# A nanobody against a bacterial RNA-binding protein, mutation by mutation

The target is an RNA-binding protein from bacteria.

Target sequence: MNECDMRVGSIVLSTQGRDKGNYFLVVAVEKGFVYLADGGMRKLSQPKKKNVRHVSDSGKVVDAIAVKLLAKQKVFDSEVKSALRQFQQESGE

Starting nanobody, numbered sequentially along the chain: EVQLVESGGGLVQPGGSLRLSCAASGVTGPILIAGWFRQAPGKGREFVATHITVGGNRRTNYADSVKGRFTISRDNAGNSVYLQMNSLRAEDTAVYYCLFIVGRGGLTSENIAYWGQGTQVTVSS

Folding the sequences together gives this model.
């Protein structure tokens, strides 16, 4: 089982379901599952649980947000939204 | 039992320097993240700096407000973290907390965060 490829703070692409093609930030990881938010439609307060097989790792980790999440410090939805927007601009997507 | 012992805080004039230290004992897993947060009176706890070691990769990150002035480092054993603070300003006045995140191989929700009790840094004429 491939449970350790994605990390808290990783940017991932959804590959299944209604949100296929959208980028998200991983806010929590369980064995076989990730919890996703984008700071917009999918807010930090109500992350979406997805099977790891239904997301693709972009290879980008937002370290400052990762540290805050793991340390249970406040992260604003606007921080997540900005990080995703910046990533998409840098990747030309 | 994990214990974090902080030192190096104090009173300093603007433009001065301080070096904060935080030593961990009782750690039974890899320290994936070592870092510093700070809290000024009446404000929330603010990210300052972090040193991340995951999967053989080492990365440092700094808050914009301290970039170029503060340097985070870890000793070779990885059980101590330091914050070199140069060109200190009045707005750096805060209680500084060290943070260790001890993991089970990766940056997962099962990692345990440990905090120090804080050390006061006061930058004043």
């Amino acid at each position: 089982m491939n449970e350790c490829d994605m990390r808290v703070g990783s940017i991932v692409l959804s590959t299944q379901g209604r949100d296929k093609g959208n980028y998200f930030l991983v806010v929590a990881v369980e064995k076989g599952f990730v919890y996703l938010a984008d700071g917009g439609m999918r807010k930090l307060s109500q992350p979406k649980k997805k099977n790891v097989r239904h997301v693709s790792d972009s290879g980008k980790v937002v370290d400052a947000i990762a540290v805050k999440l793991l340390a249970k410090q406040k992260v604003f939805d606007s921080e997540v939204k900005s990080a995703l927007r910046q990533f998409q601009q840098e990747s030309g997507e | 039992e994990v214990q974090l012992v902080e030192s190096g805080g104090g009173l300093v004039q603007p433009g001065g320097s301080l070096r904060l230290s935080c030593a961990a004992s009782g750690v039974t897993g890899p320290i994936l993240i070592a870092g510093w947060f700070r809290q000024a009176p009446g404000k929330g706890r603010e990210f300052v700096a972090t040193h991340i070691t995951v999967g053989g990769n080492r990365r440092t990150n700094y808050a914009d407000s301290v970039k170029g002035r503060f340097t985070i480092s870890r000793d070779n054993a990885g059980n101590s973290v330091y914050l070199q603070m140069n060109s200190l300003r009045a707005e750096d006045t805060a209680v500084y907390y060290c943070l260790f995140i001890v993991g089970r191989g990766g940056l997962t929700s099962e990692n345990i965060a440990y905090w120090g009790q804080g050390t006061q840094v006061t930058v004043s004429s």

Nothing here was tested at the bench: the structures are computed, and every effect on binding is a model's prediction.

## Arginine 59 to leucine, leucine 107 to phenylalanine

We begin with two mutations made together in the nanobody. Arginine 59, in CDR2, lay against the target's Asp63 and formed a salt bridge with it. Leucine 107, in CDR3, sat against the target's Leu70 and shared a backbone-to-backbone hydrogen bond with Val8.

The variant was predicted to weaken binding greatly, so the starting design remained the current lead. The model could not settle on a placement it trusted, which leaves no new contacts to read. Leucine has no charge to offer Asp63, and that probably hurt; the phenylalanine's share is unknown.

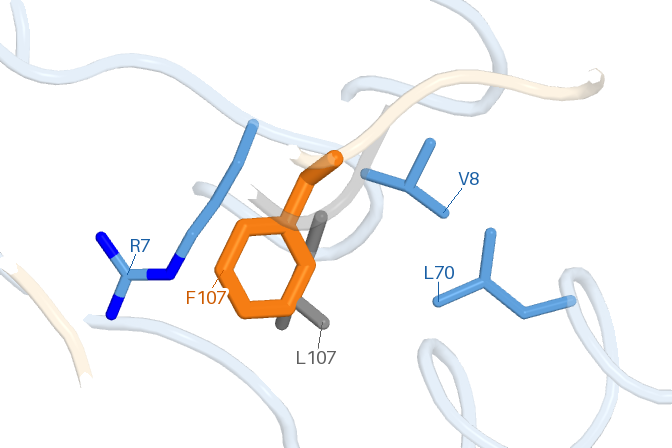
Close-up of leucine 107 to phenylalanine, with the old side chain in gray, the new one in orange and the target's Arg7, Val8 and Leu70 in blue. Only one of the repeated predictions is pictured each time, with dashes for its possible hydrogen bonds; the text follows the consensus of the predictions, so the two can differ.

## Isoleucine 52 to tyrosine, arginine 59 to asparagine

Both mutations fell in CDR2. Isoleucine 52 rested against the target's Asp63 and Val67, and arginine 59 held its salt bridge with Asp63.

Binding was predicted to weaken greatly, and the lead stood. Once more the modelled complex was too uncertain to yield contacts. Asparagine is polar but uncharged, so the lost salt bridge is a likely contributor, though the tyrosine changed at the same time.

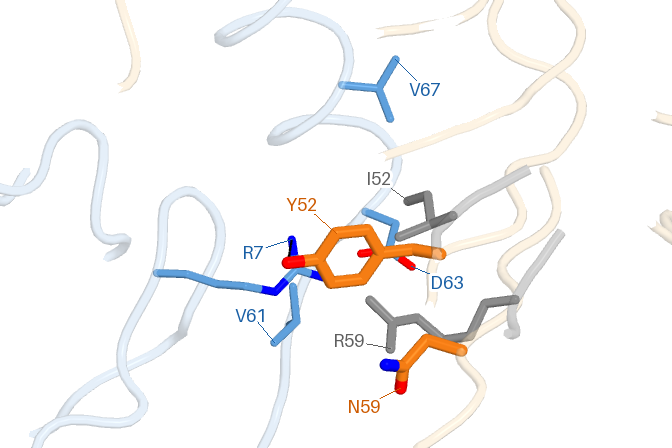
Close-up of isoleucine 52 to tyrosine and arginine 59 to asparagine, with the target's Arg7, Val61, Asp63 and Val67.

## Isoleucine 33 to glycine, threonine 50 to asparagine

Next came one residue from CDR1 and one from CDR2. Isoleucine 33 and threonine 50 both touched the same target residue, Val67, on a helix.

This variant, too, was predicted to weaken binding greatly, and the lead did not change. No reliable pose emerged. Glycine has no side chain to place against an apolar valine, which may explain part of the loss. Whether asparagine 50 did harm of its own can't be told from this pair.

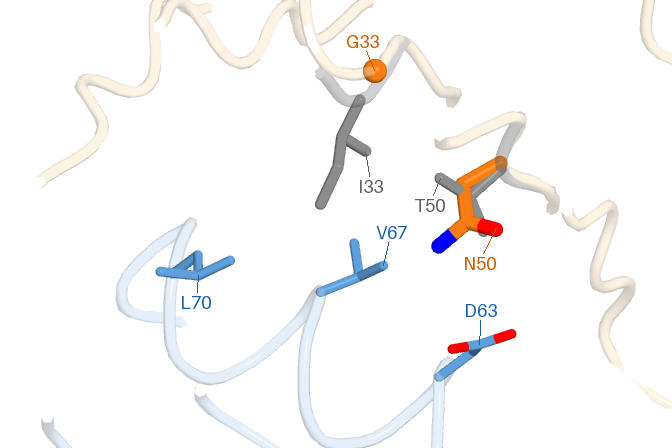
Close-up of threonine 50 to asparagine and isoleucine 33 to glycine, the variant laid onto the earlier design's pose, with the target's Asp63, Val67 and Leu70.

## Leucine 107 to asparagine, serine 109 to tryptophan

Here we moved to CDR3. Leucine 107 contacted the target's Leu70 and bonded to Val8 through its backbone, while the side chain of serine 109 made a hydrogen bond to the backbone of the target's Val29.

The prediction was a large weakening of binding, and the starting design was kept. The model gave no dependable view of either new residue. Tryptophan is far larger than serine and may simply not have fitted, but asparagine 107 could equally be involved.

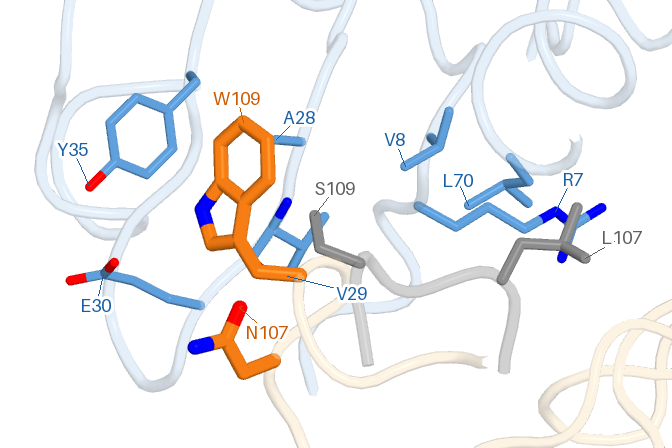
Close-up of serine 109 to tryptophan and leucine 107 to asparagine, with the target's Arg7, Val8, Ala28, Val29, Glu30, Tyr35 and Leu70.

## Isoleucine 52 to tyrosine, isoleucine 101 to methionine

Tyrosine 52 returned with a different partner. In the current lead, isoleucine 52 touched the target's Asp63 and Val67, and isoleucine 101, in CDR3, lay against Leu70.

A large loss of binding was predicted, and nothing was carried forward. The contacts were again unresolved. Tyrosine is much bulkier than isoleucine, a plausible problem in both variants that carried it, yet neither tested it alone.

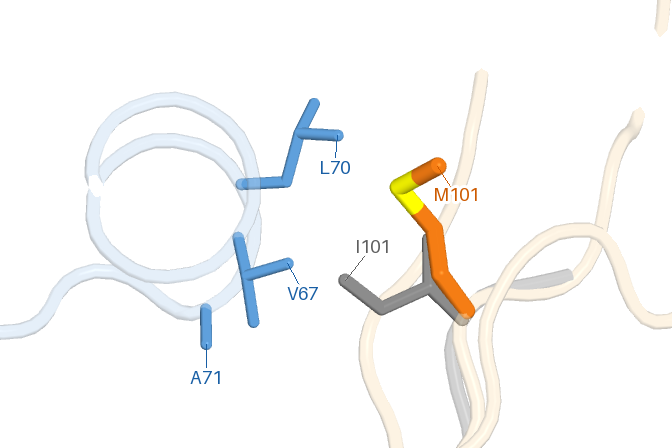
Close-up of isoleucine 101 to methionine, the variant laid onto the earlier design's pose, with the target's Val67, Leu70 and Ala71.

## Isoleucine 101 to lysine, leucine 107 to tyrosine

Both of these CDR3 residues met the target's Leu70, and leucine 107 also kept its backbone bond to Val8. What would you expect from a lysine at one and a tyrosine at the other?

The variant was predicted to weaken binding greatly, leaving the lead in place. Its pose was not trustworthy enough to describe. Lysine brings a positive charge to a spot that had faced an apolar leucine, which is the simplest suspicion. The pair says little about tyrosine 107 itself.

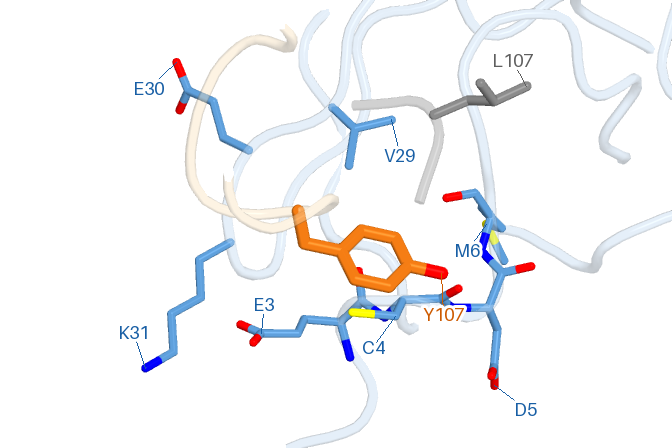
Close-up of leucine 107 to tyrosine, the variant laid onto the earlier design's pose, with the target's Glu3, Cys4, Asp5, Met6, Val29, Glu30 and Lys31.

## Arginine 59 to tryptophan, isoleucine 101 to threonine

Arginine 59 was still the salt-bridge partner of the target's Asp63, and isoleucine 101 still covered Leu70.

Predicted binding weakened greatly, and the lead was unchanged. No contacts could be assigned with confidence. Tryptophan offers plenty of surface but no positive charge, so the likely cost at Asp63 is the same as with leucine or asparagine. Threonine 101 may have added to it.

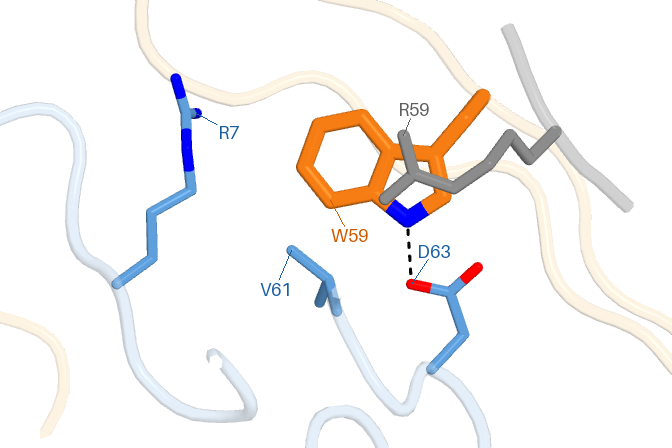
Close-up of arginine 59 to tryptophan, with the target's Arg7, Val61 and Asp63.

## Valine 54 to glutamine, leucine 107 to lysine

Valine 54, in CDR2, had no steady contact with the target. Leucine 107 had its two: Leu70 through the side chain, Val8 through the backbone.

The model predicted a large weakening, and the starting design stayed in front. It offered no firm placement for the new residues. A charged lysine is poorly suited to replace leucine's apolar contact with Leu70, so position 107 is the likelier source of trouble.

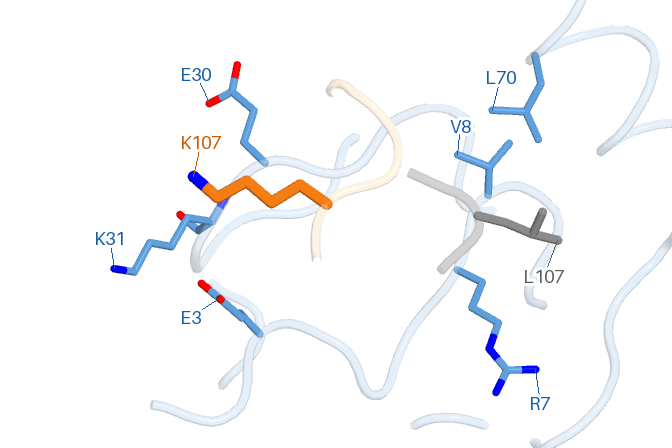
Close-up of leucine 107 to lysine, the variant laid onto the earlier design's pose, with the target's Glu3, Arg7, Val8, Glu30, Lys31 and Leu70.

## Arginine 59 to serine, leucine 107 to methionine

Serine now took the place of the arginine that bridged to the target's Asp63, and methionine replaced the leucine beside Leu70 and Val8.

Binding was predicted to weaken greatly, and the lead held. The interface could not be read reliably. Serine is small and uncharged, so the salt bridge was probably missed again. Methionine is apolar like leucine, and its own effect remains open.

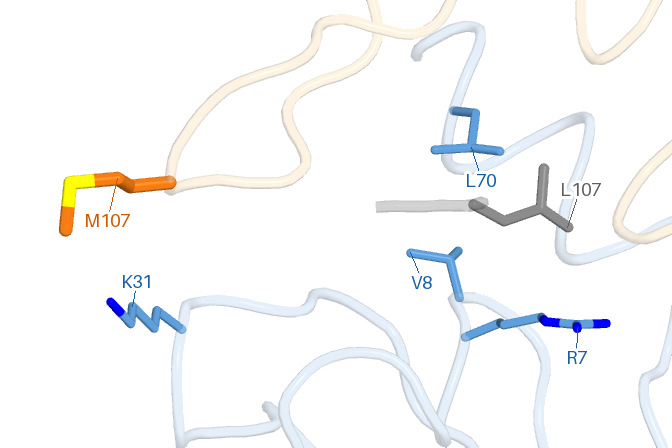
Close-up of leucine 107 to methionine, the variant laid onto the earlier design's pose, with the target's Arg7, Val8, Lys31 and Leu70.

## Asparagine 57 to serine, leucine 107 to tyrosine

Asparagine 57, in CDR2, made no steady contact. Leucine 107 kept its contacts with the target's Leu70 and Val8.

This variant was predicted to leave binding about unchanged, so it was not adopted. Serine 57 still touched nothing steadily. Tyrosine 107, by contrast, reached Arg7, Val8, Val61, Ala66 and Leu70, kept the backbone bond to Val8 and added a hydrogen bond to Asp63. Tyrosine's size and polar hydroxyl fit that broader reach, but the contacts don't explain why no gain was predicted.

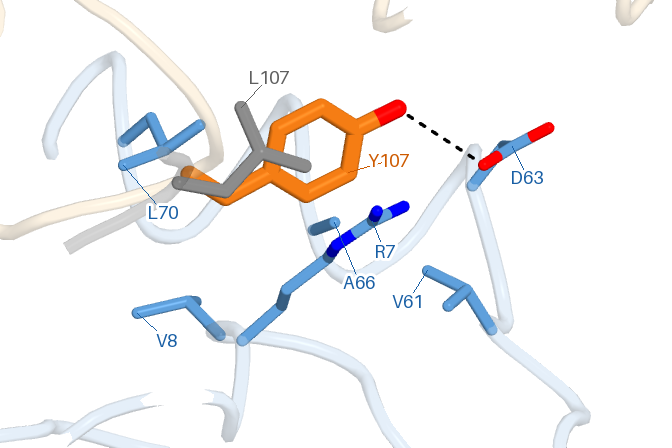
Close-up of leucine 107 to tyrosine, with the target's Arg7, Val8, Val61, Asp63, Ala66 and Leu70.

## Glycine 55 to arginine, leucine 107 to tyrosine

Glycine 55, in CDR2, had no steady contact, and leucine 107 was as before, against Leu70 and bonded to Val8.

Predicted binding was again much the same, and the starting design remained the lead. Arginine 55 formed a salt bridge with the target's Asp5, as opposite charges can, while tyrosine 107 now contacted only Arg7. Perhaps the new bridge offset the contacts missing at 107.

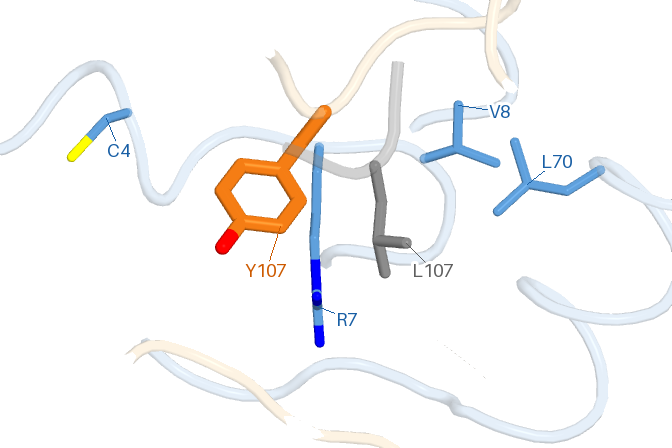
Close-up of leucine 107 to tyrosine, with the target's Cys4, Arg7, Val8 and Leu70.

## Isoleucine 52 to valine, leucine 107 to tyrosine

Isoleucine 52 touched the target's Asp63 and Val67; leucine 107 touched Leu70 and bonded to Val8.

The pair was predicted to strengthen binding, and both mutations were carried forward in a new current lead. Valine 52 kept Asp63 but not Val67, and tyrosine 107 lay against Arg7. That is a shorter list than before, so the contacts don't account for the gain. Valine is apolar like isoleucine but smaller, which may have eased the fit.

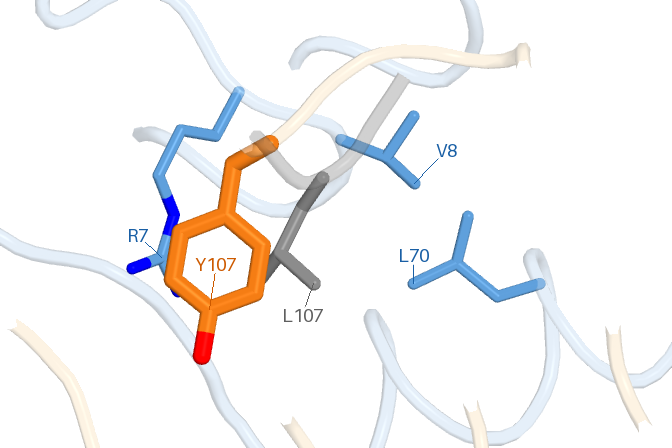
Close-up of leucine 107 to tyrosine, with the target's Arg7, Val8 and Leu70.

## Serine 109 to valine, asparagine 111 to phenylalanine

Working from the new lead, we stayed in CDR3. The side chain of serine 109 hydrogen-bonded to the backbone of the target's Val29, and asparagine 111 only grazed Leu70.

The variant was predicted to weaken binding, and the lead was retained. Phenylalanine 111 did settle against Leu70, but valine 109 had no steady contact. Valine's side chain cannot hydrogen-bond, and losing that link probably outweighed the added apolar contact.

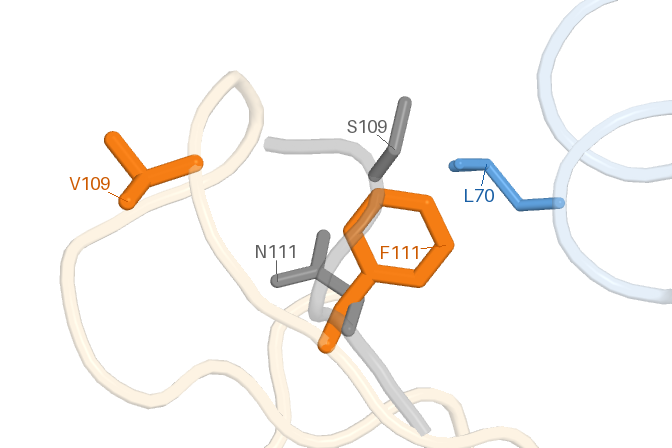
Close-up of serine 109 to valine and asparagine 111 to phenylalanine, the old binder laid onto the new pose, with the target's Leu70.

## Valine 54 to leucine, serine 109 to glycine

Valine 54 brushed the target's Arg7, while serine 109 held its hydrogen bond to Val29's backbone.

Binding was predicted to weaken, and neither mutation was kept. Leucine 54 gained a fuller contact with Arg7, whereas glycine 109 touched nothing steadily. With no side chain, glycine could not replace serine's bond, the likeliest reason for the loss.

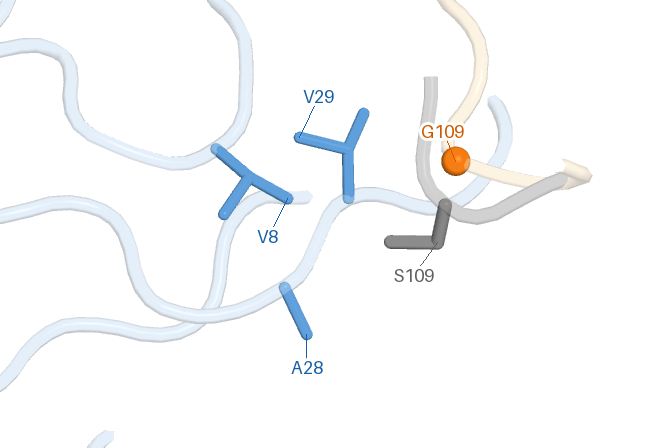
Close-up of serine 109 to glycine, with the target's Val8, Ala28 and Val29.

## Isoleucine 101 to glutamate, serine 109 to threonine

Isoleucine 101 lay against the target's Leu70, and serine 109 was bonded to Val29's backbone. Threonine keeps a hydroxyl; glutamate brings a negative charge.

The outcome was a large predicted weakening, and the lead stayed put. No pose was secure enough to show what either residue did. A charge placed against apolar Leu70 is the more obvious liability, though threonine's part was not isolated.

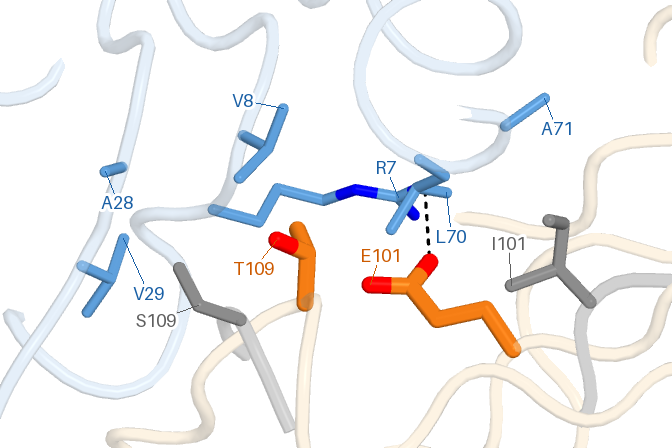
Close-up of serine 109 to threonine and isoleucine 101 to glutamate, with the target's Arg7, Val8, Ala28, Val29, Leu70 and Ala71.

## Isoleucine 33 to valine, glycine 106 to tyrosine

Isoleucine 33, in CDR1, contacted the target's Val67. Glycine 106, in CDR3, had no steady contact.

This variant was predicted to strengthen binding, and both mutations joined the lead. Valine 33 kept Val67, and tyrosine 106 just reached Arg7. Nearby, isoleucine 101 gained Val67, asparagine 111 gained Leu70, and tyrosine 107 exchanged Arg7 for Asp63, while valine 52 lost Asp63. The extra apolar contact at Val67 may have helped, but the two mutations were not separated.

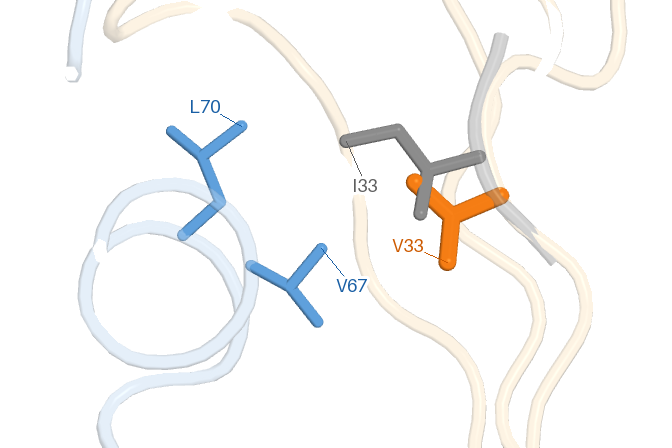
Close-up of isoleucine 33 to valine, with the target's Val67 and Leu70.

## Glycine 29 to leucine, glycine 55 to arginine

Neither glycine, one in CDR1 and one in CDR2, had a steady contact with the target.

The pair was predicted to strengthen binding, and both mutations were carried forward. Leucine 29 still made no steady contact, and arginine 55 sat near the target's Arg7, a like charge that should not help by itself. Valine 52 regained Asp63, but asparagine 61 lost its hydrogen bond to Asp63 and asparagine 111 its contact with Leu70. These contacts don't explain the gain.

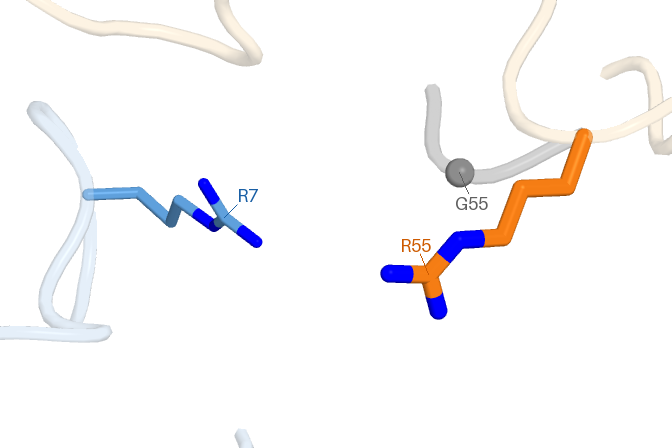
Close-up of glycine 55 to arginine, the old binder laid onto the new pose, with the target's Arg7.

## The best design

That last variant was the best overall, and its binding was predicted to be much stronger than the starting design's. It carries leucine 29, valine 33, valine 52, arginine 55, tyrosine 106 and tyrosine 107.

Final nanobody: EVQLVESGGGLVQPGGSLRLSCAASGVTLPILVAGWFRQAPGKGREFVATHVTVRGNRRTNYADSVKGRFTISRDNAGNSVYLQMNSLRAEDTAVYYCLFIVGRGYYTSENIAYWGQGTQVTVSS

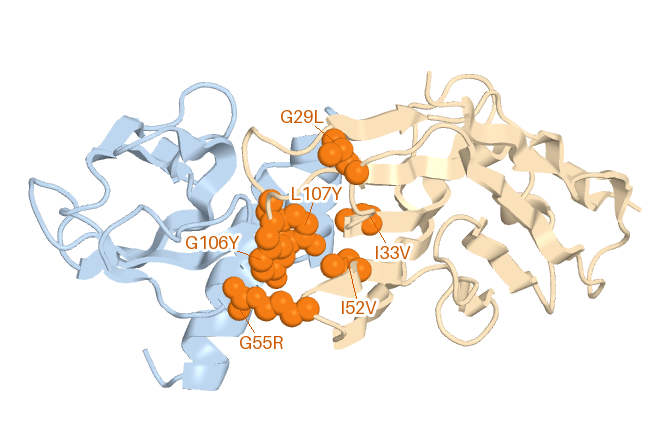
The whole final complex, with the target in pale blue, the binder in pale orange and the side chains that differ from the start as orange spheres.

## What this target wants from a binder

The predictions favor an apolar center with a few well-placed polar partners. Isoleucine 101 covers the target's Val67 and Leu70, and methionine, lysine, threonine and glutamate there all came with large predicted losses, always beside another mutation. Valine suits positions 33 and 52; glycine at 33 and tyrosine at 52 appeared only in weakened variants.

Asp63 wants a positive charge: keep arginine 59, since all four uncharged replacements accompanied large losses. Serine 109 is also worth keeping for its bond to Val29's backbone, because no variant that replaced it improved.

At 107, tyrosine is favored. In the final model it spans Arg7 to Leu70 and hydrogen-bonds to Asp63, but its benefit depended on its partners. Tyrosine 106 adds contact with Arg7. Leucine 29 and arginine 55 came together, so their separate worth is unknown.

Phenylalanines 37 and 47, leucine 99 and tryptophan 115 complete the modelled interface and were never varied. The predictions advise against putting charge at 101, bulk at 52 or an uncharged residue at 59.